# A nanobody at the surface of 3-hydroxyacyl-CoA dehydrogenase

The target is a gammaproteobacterial 3-hydroxyacyl-CoA dehydrogenase sequence: MGAGIAEVAASHGHQVLLYDISAEALTRAIDGIHARLNSRVTRGKLTAETCERTLKRLIPVTDIHALAAANLVIEAASERLEVKKALFAQLAEVCPPQTLLTTNTSSISITAIAAEVKNPERVAGLHFFNPAPVMKLVEVVSGLATAAEVVEQLCELTLSWGKQPVRCHSTPGFIVNRVARPYYSEAWRALEEQVAAPEVIDAALRDGAGFPMGPLELTDLIGPGRQFCCHLFGV

The starting binder is a 117-residue nanobody: EVQLVESGGGLVQPGGSLTLSCAASGFTVSDDPMAWYRQAPGKKRELVAFINTEGRTKYMDSVKGRFTISRDNAKNSVYLQMNSLRAEDTAVYYCAAMLSRHARVSWGQGTLVTVSS

Folding the sequences together gives this model.
Amino acid sequence: MGAGIAEVAASHGHQVLLYDISAEALTRAIDGIHARLNSRVTRGKLTAETCERTLKRLIPVTDIHALAAANLVIEAASERLEVKKALFAQLAEVCPPQTLLTTNTSSISITAIAAEVKNPERVAGLHFFNPAPVMKLVEVVSGLATAAEVVEQLCELTLSWGKQPVRCHSTPGFIVNRVARPYYSEAWRALEEQVAAPEVIDAALRDGAGFPMGPLELTDLIGPGRQFCCHLFGV
Amino acid sequence: EVQLVESGGGLVQPGGSLTLSCAASGFTVSDDPMAWYRQAPGKKRELVAFINTEGRTKYMDSVKGRFTISRDNAKNSVYLQMNSLRAEDTAVYYCAAMLSRHARVSWGQGTLVTVSS
Repeated sequence: MGAGIAEVAASHGHQVLLYDISAEALTRAIDGIHARLNSRVTRGKLTAETCERTLKRLIPVTDIHALAAANLVIEAASERLEVKKALFAQLAEVCPPQTLLTTNTSSISITAIAAEVKNPERVAGLHFFNPAPVMKLVEVVSGLATAAEVVEQLCELTLSWGKQPVRCHSTPGFIVNRVARPYYSEAWRALEEQVAAPEVIDAALRDGAGFPMGPLELTDLIGPGRQFCCHLFGV
Repeated sequence: EVQLVESGGGLVQPGGSLTLSCAASGFTVSDDPMAWYRQAPGKKRELVAFINTEGRTKYMDSVKGRFTISRDNAKNSVYLQMNSLRAEDTAVYYCAAMLSRHARVSWGQGTLVTVSS
């Protein structure tokens, strides 16, 4: 999942810092992205030049201090609460206070992750569906502390990636999958049954989701330069 | 072997200007993101300025409009132009390279900047 999210961000012009403690895991993630992009080149859906530029935006790092440069962190590691809490506390110390700190969890409380984080108003969920480069639905999940401005910035960012953001609230014991599951399940079944092109499935998701976020004026919410961190643990 | 050598630090009065240089060897400065960090006594190391491989920059809020990071590919060097210096800018300044080939950050030895009357 994290590699797919990094692929989406790099494809949209962001410098992506891929963080993991294992350099080998980073190599495998980048090789996987390279293979997927090459497949698109072979099928005539991507130029070789664009593939090369996209890959050059992916910077593997094993030093967490590099993440101080990020405007947005997307954590896509283990689904263990105590691991996420420890990581978010560390990210909060390393990153400037304005850096948005998000997690791709489908099940863990955003409020609980933010509980020991400095400036918890910047903590949110940003849940992509697998495969992230193909699926247009993205859940923007607020916890109790999450600022409304953060949710707006994440919605505008993901819209700029051609995604369809849906706003959700994190509640104890309940997860965002319940809000989005019907649309995701139907689109995936249609793909499997018809071998449909991703654009057909994306249209169905857009029609099924309607206009849940409302029209957003396009403004660039994540600071100038669009420096960006995607974070991978444990590949 | 990757090396980063900072220079240009020194004593300067408030309101003054200083240019820090970082000479790189063992890699090409345009191939990797480059940054300046600083660390004041008793404080954590913090990012001051960042430049990505496409030349886009980011600055910490307290230095925006006063500091400029730049690259000179011909000299394989990175610079930090510091204007309108304040006492709180006193720190050791470190050049950093986010080396994609090695998946690590390489650090220079640091250069001291003191802003004092």

The site centres on the target's strand residues Q15, L17 and I59 to V61, bordered by an alanine-rich patch around A69 and a basic helix carrying K56 and R57. The nanobody engages it through its binding loops, CDR1 to CDR3, and part of its framework. Numbering runs sequentially along each chain, without an antibody scheme.

All structures and effects on binding are computed, not measured. Each variant is built on, and compared with, the best design so far, called the working design.

## The loops around target I59 and P60

The variant with P to L at position 33, L to N at 99 and V to D at 105 shows a predicted loss in affinity. The binder shifts: residue 33 trades target I59 for L17, and N99 settles against target I59 and P60. Binder V105 rests on target D63, whereas D105 only grazes target T62. Repulsion between the aspartates may contribute, though no substitution is isolated.

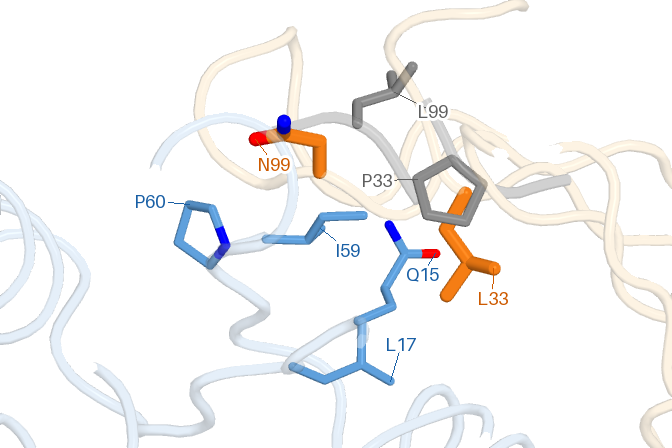
Binder P to L at 33 and L to N at 99 near target L17, I59 and P60, with old side chains gray, new ones orange and target residues blue. Throughout, dashed lines are the polar contacts of just the one model drawn; a bond that most other predictions lack is treated as absent in the text.

If D to N at position 31, R to I at 56 and A to L at 103 are introduced, predicted binding is severely impaired. No reliable pose emerges. Binder A103 normally lies against target P60 and pairs its backbone with that of target T62, a close approach that may leave no room for leucine. The other substitutions could also be responsible.

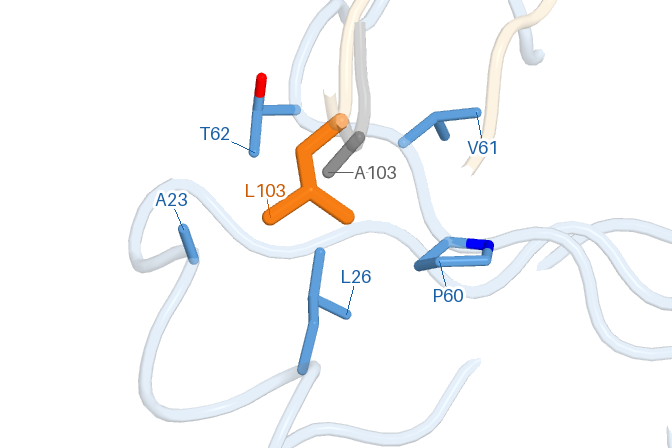
Binder A to L at 103 beside target P60, V61 and T62.

## CDR2 and the surface around target Q15 and L17

Following R to Y at position 56, the modelled complex shows weaker binding. The arginine touches target G225, but tyrosine finds no lasting partner, and binder K58 no longer packs against target N71. A rigid ring seems poorly suited to this edge of the site.

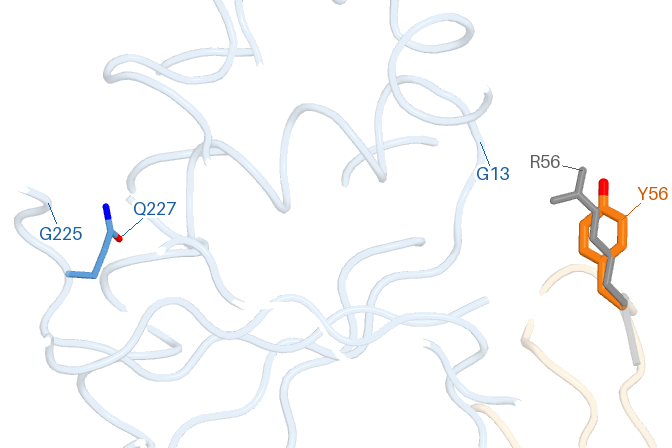
Binder R to Y at 56 near target G13, G225 and Q227.

Under T to K at position 53, predicted affinity falls sharply. Binder T53 hydrogen-bonds to target Q15 through both backbone and side chain, while the lysine variant cannot be placed with confidence. Lysine probably cannot reproduce the short reach of the hydroxyl, and it brings positive charge near target K56.

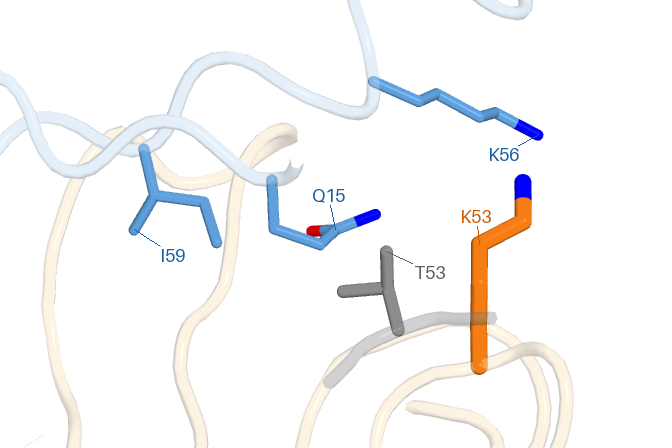
Binder T to K at 53 with target Q15, K56 and I59.

The variant with N to Y at position 52 suffers a large loss in computed affinity. Binder N52 fits against target Q15, and with tyrosine the complex has no dependable arrangement. The likely cause is a ring too large for the space.

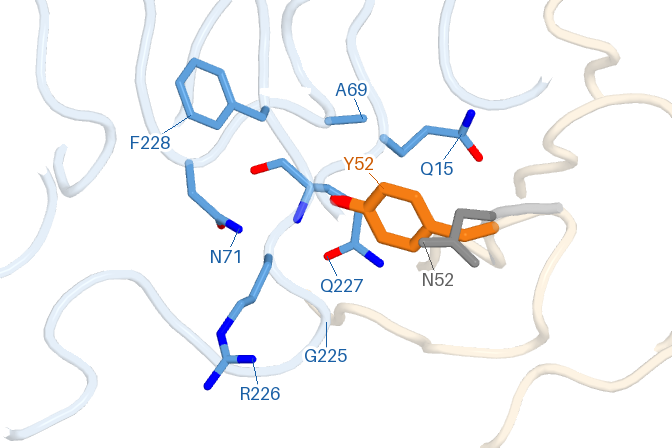
Binder N to Y at 52, overlaid on the working design's pose, among target Q15, N71 and Q227.

If M to I at position 98 is introduced in CDR3, binding is expected to weaken. Methionine spans target L17 and A66, whereas isoleucine reaches only A66, and binder T53 loses its backbone hydrogen bond to target Q15. Both side chains are hydrophobic, so length and flexibility probably make the difference.

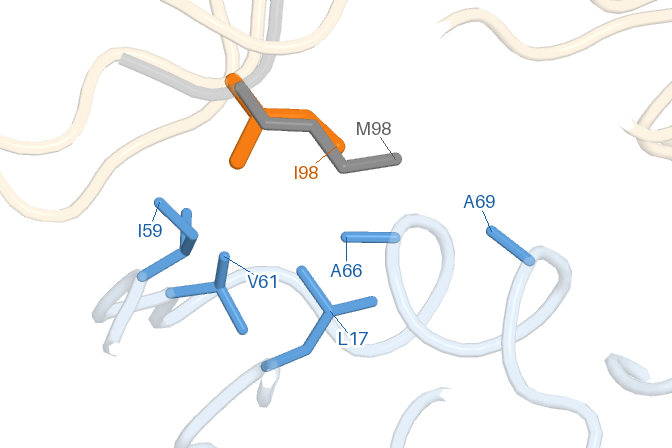
Binder M to I at 98 near target L17 and A66.

Following N to S at position 52, the complex shows improved predicted binding, and this variant replaces the start as the working design. Serine keeps the contact with target Q15, while binder E54 now packs against its salt-bridge partner, target R57. Together with the tyrosine result, this suggests that a small residue lets CDR2 seat more closely.

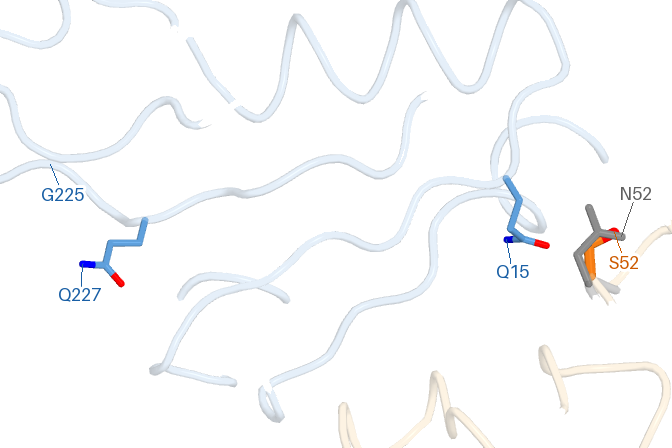
Binder N to S at 52 beside target Q15, G225 and Q227.

Under T to D at position 53, R to T at 56 and K to E at 58, computed affinity drops steeply, and no credible pose remains. In the working design, T53 bonds to target Q15, R56 to the backbone of target G13, and K58 to target N71 and the backbone of A69 and A70. Glutamate cannot donate hydrogen bonds to carbonyls as lysine does, which is one of several possible causes.

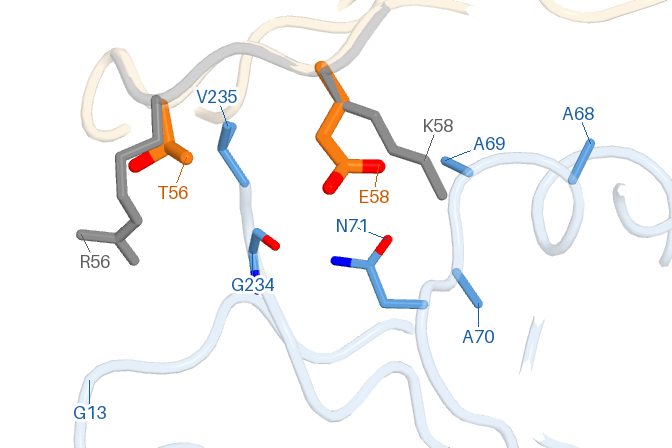
Binder K to E at 58 and R to T at 56, overlaid on the working design's pose, near target G13, A69, A70 and N71.

## CDR3 and the edge of CDR2

The variant with S to R at position 100 gains predicted affinity and becomes the working design. Arginine retains serine's contacts with target I59 and P60 and extends to target K56. Since that partner is also positive, the benefit presumably comes from packing along the longer side chain.

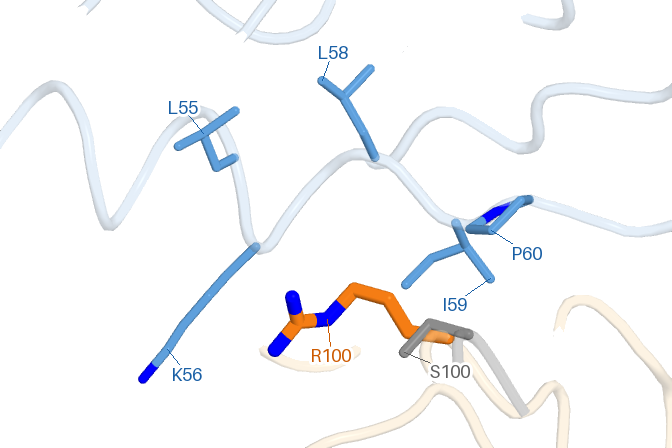
Binder S to R at 100 with target K56, I59 and P60.

If F to I at position 50, L to T at 99 and R to K at 100 are introduced, modelled binding is greatly impaired. Beforehand, F50 lies against target A69 and F233, L99 skims target P60, and R100 covers target K56, I59 and P60. The variant has no trustworthy pose, so the contacts cannot show which loss matters most.

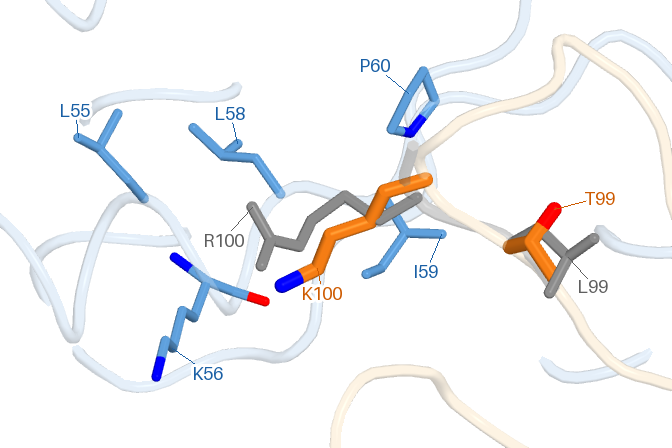
Binder R to K at 100 and L to T at 99, overlaid on the working design's pose, near target K56, I59 and P60.

Following F to Y at position 50, R to S at 56 and H to T at 102, predicted binding improves, and all three pass into the working design. The ring at 50 stays on target A69 and exchanges F233 for Q227. Residue 56 moves from target V235 to G225, and T102 brushes target A23 where histidine has no steady partner. Binder T53 gains a hydrogen bond to the backbone of target K56 and binder A103 reaches target V61, although binder M98 leaves target L17. The gain belongs to the combination.

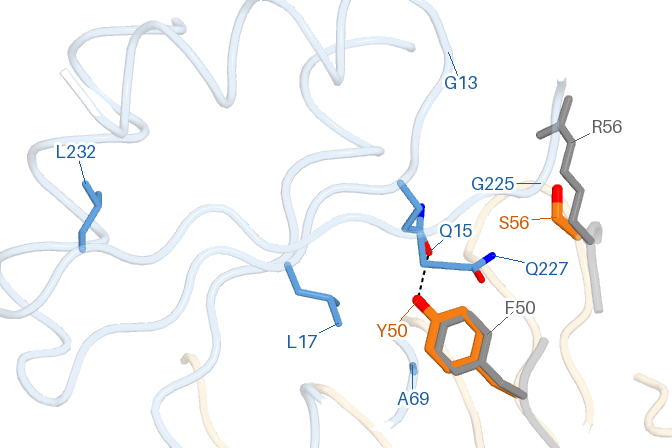
Binder F to Y at 50 and R to S at 56 near target A69, G225 and Q227.

## CDR1, CDR2 and the patch around target A69

Under P to S at position 33, Y to H at 50 and T to S at 53, expected affinity moves far downward. Residue 33 now scarcely meets target I59, and H50 keeps target A69 but loses Q227. Binder S53 lacks threonine's hydrogen bonds to target Q15 and K56, despite retaining a hydroxyl. Each replacement offers less nonpolar surface, which may loosen the fit.

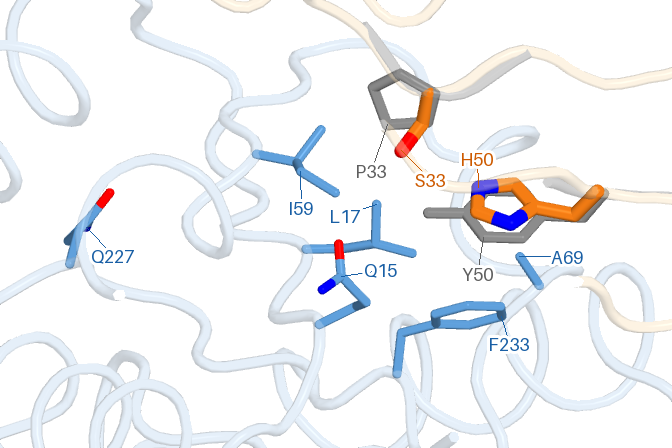
Binder Y to H at 50 and P to S at 33 with target I59, A69 and Q227.

The variant with P to N at position 33, T to V at 53 and K to N at 58 shows a heavy predicted loss, with no well-defined pose. It removes the proline resting on target I59, the hydroxyl near target Q15 and the lysine reaching the backbone of target A69 and A70. Valine resembles threonine in shape but cannot hydrogen-bond through its side chain, a plausible part of the explanation.

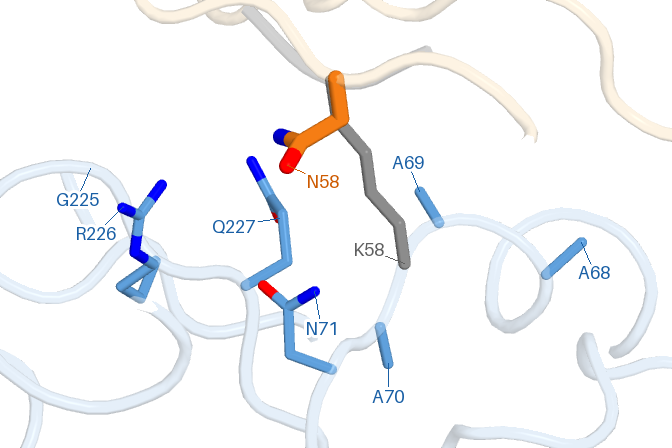
Binder K to N at 58 beside target A69, A70 and N71.

If Y to I at position 50, S to T at 52 and K to N at 58 are introduced, binding is predicted to be much weaker. Binder I50 keeps target A69 but trades Q227 for F233, and binder T52 touches target F233 as well as Q15. Binder N58 bonds to target N71 instead of the backbone of A69 and A70. Asparagine appears too short to replace lysine, though its share of the loss is unknown.

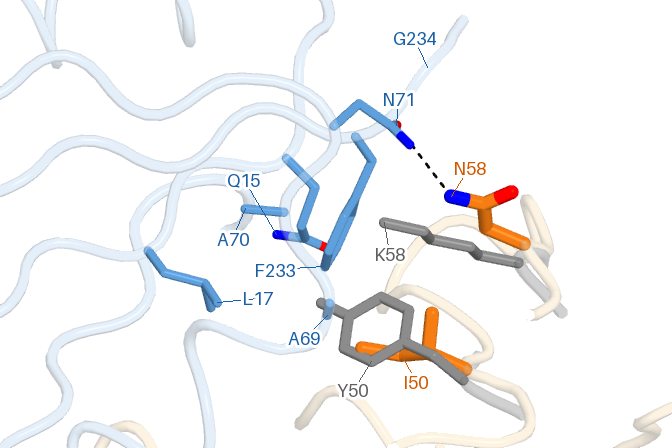
Binder K to N at 58 and Y to I at 50 near target A69, A70, N71 and F233.

Following P to D at position 33, Y to I at 50 and E to Q at 54, computed binding deteriorates greatly, and the binder's placement is uncertain. Aspartate puts a charge beside hydrophobic target I59, isoleucine removes the ring from target A69 and Q227, and glutamine cannot keep glutamate's salt bridges with target R53 and R57. Any of these could contribute.

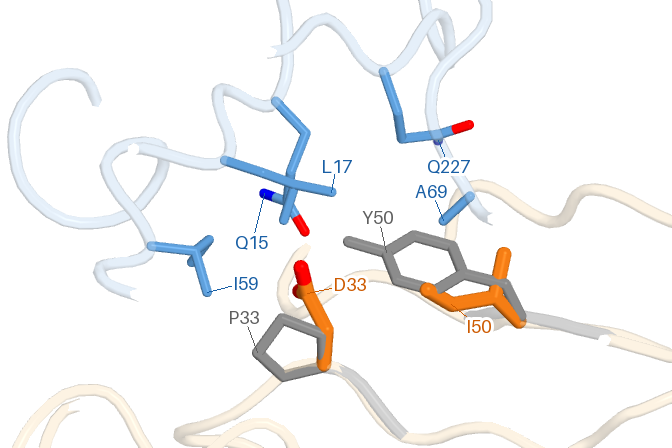
Binder Y to I at 50 and P to D at 33, overlaid on the working design's pose, near target I59, A69 and Q227.

Under Y to R at position 50, predicted affinity declines steeply. Arginine still meets target A69 but contacts F233 in place of Q227, and the binder shifts. Binder S52 leaves target Q15, and binder T53 loses its bond to the backbone of target K56. This isolated substitution suggests that an uncharged aromatic ring here helps position the rest of CDR2.

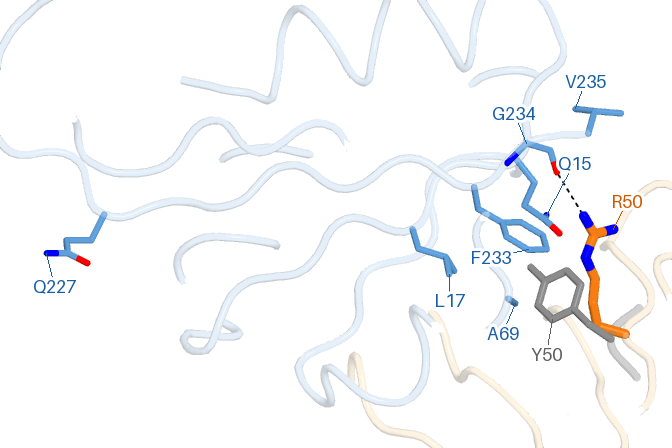
Binder Y to R at 50 with target Q15, A69, Q227 and F233.

## The interface as a whole

The best design carries Y50, S52, S56, R100 and T102, and is predicted to bind far better than the start: EVQLVESGGGLVQPGGSLTLSCAASGFTVSDDPMAWYRQAPGKKRELVAYISTEGSTKYMDSVKGRFTISRDNAKNSVYLQMNSLRAEDTAVYYCAAMLRRTARVSWGQGTLVTVSS

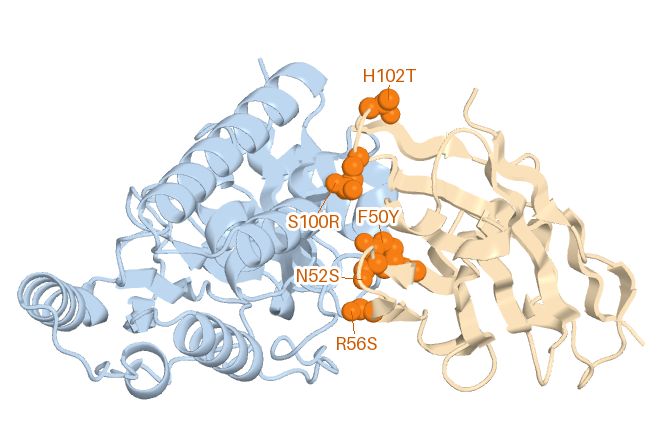
The final complex, with the target pale blue, the binder pale orange and side chains that differ from the start as orange spheres.

The predictions favor a closely fitted CDR2: a small serine at 52 against target Q15, threonine at 53 for hydrogen bonds to target Q15 and K56, and tyrosine at 50 over target A69. In CDR3, they favor flexible methionine at 98 against target A66 and a long arginine at 100 across target K56, I59 and P60.

On evidence from combined substitutions only, they also favor serine at 56, compact nonpolar residues at 33, 103 and 105, glutamate at 54 facing the target's arginines, and lysine at 58 reaching its backbone carbonyls. They disfavor bulky rings at 52 and 56, positive charge at 50 and 53, and branched isoleucine at 98.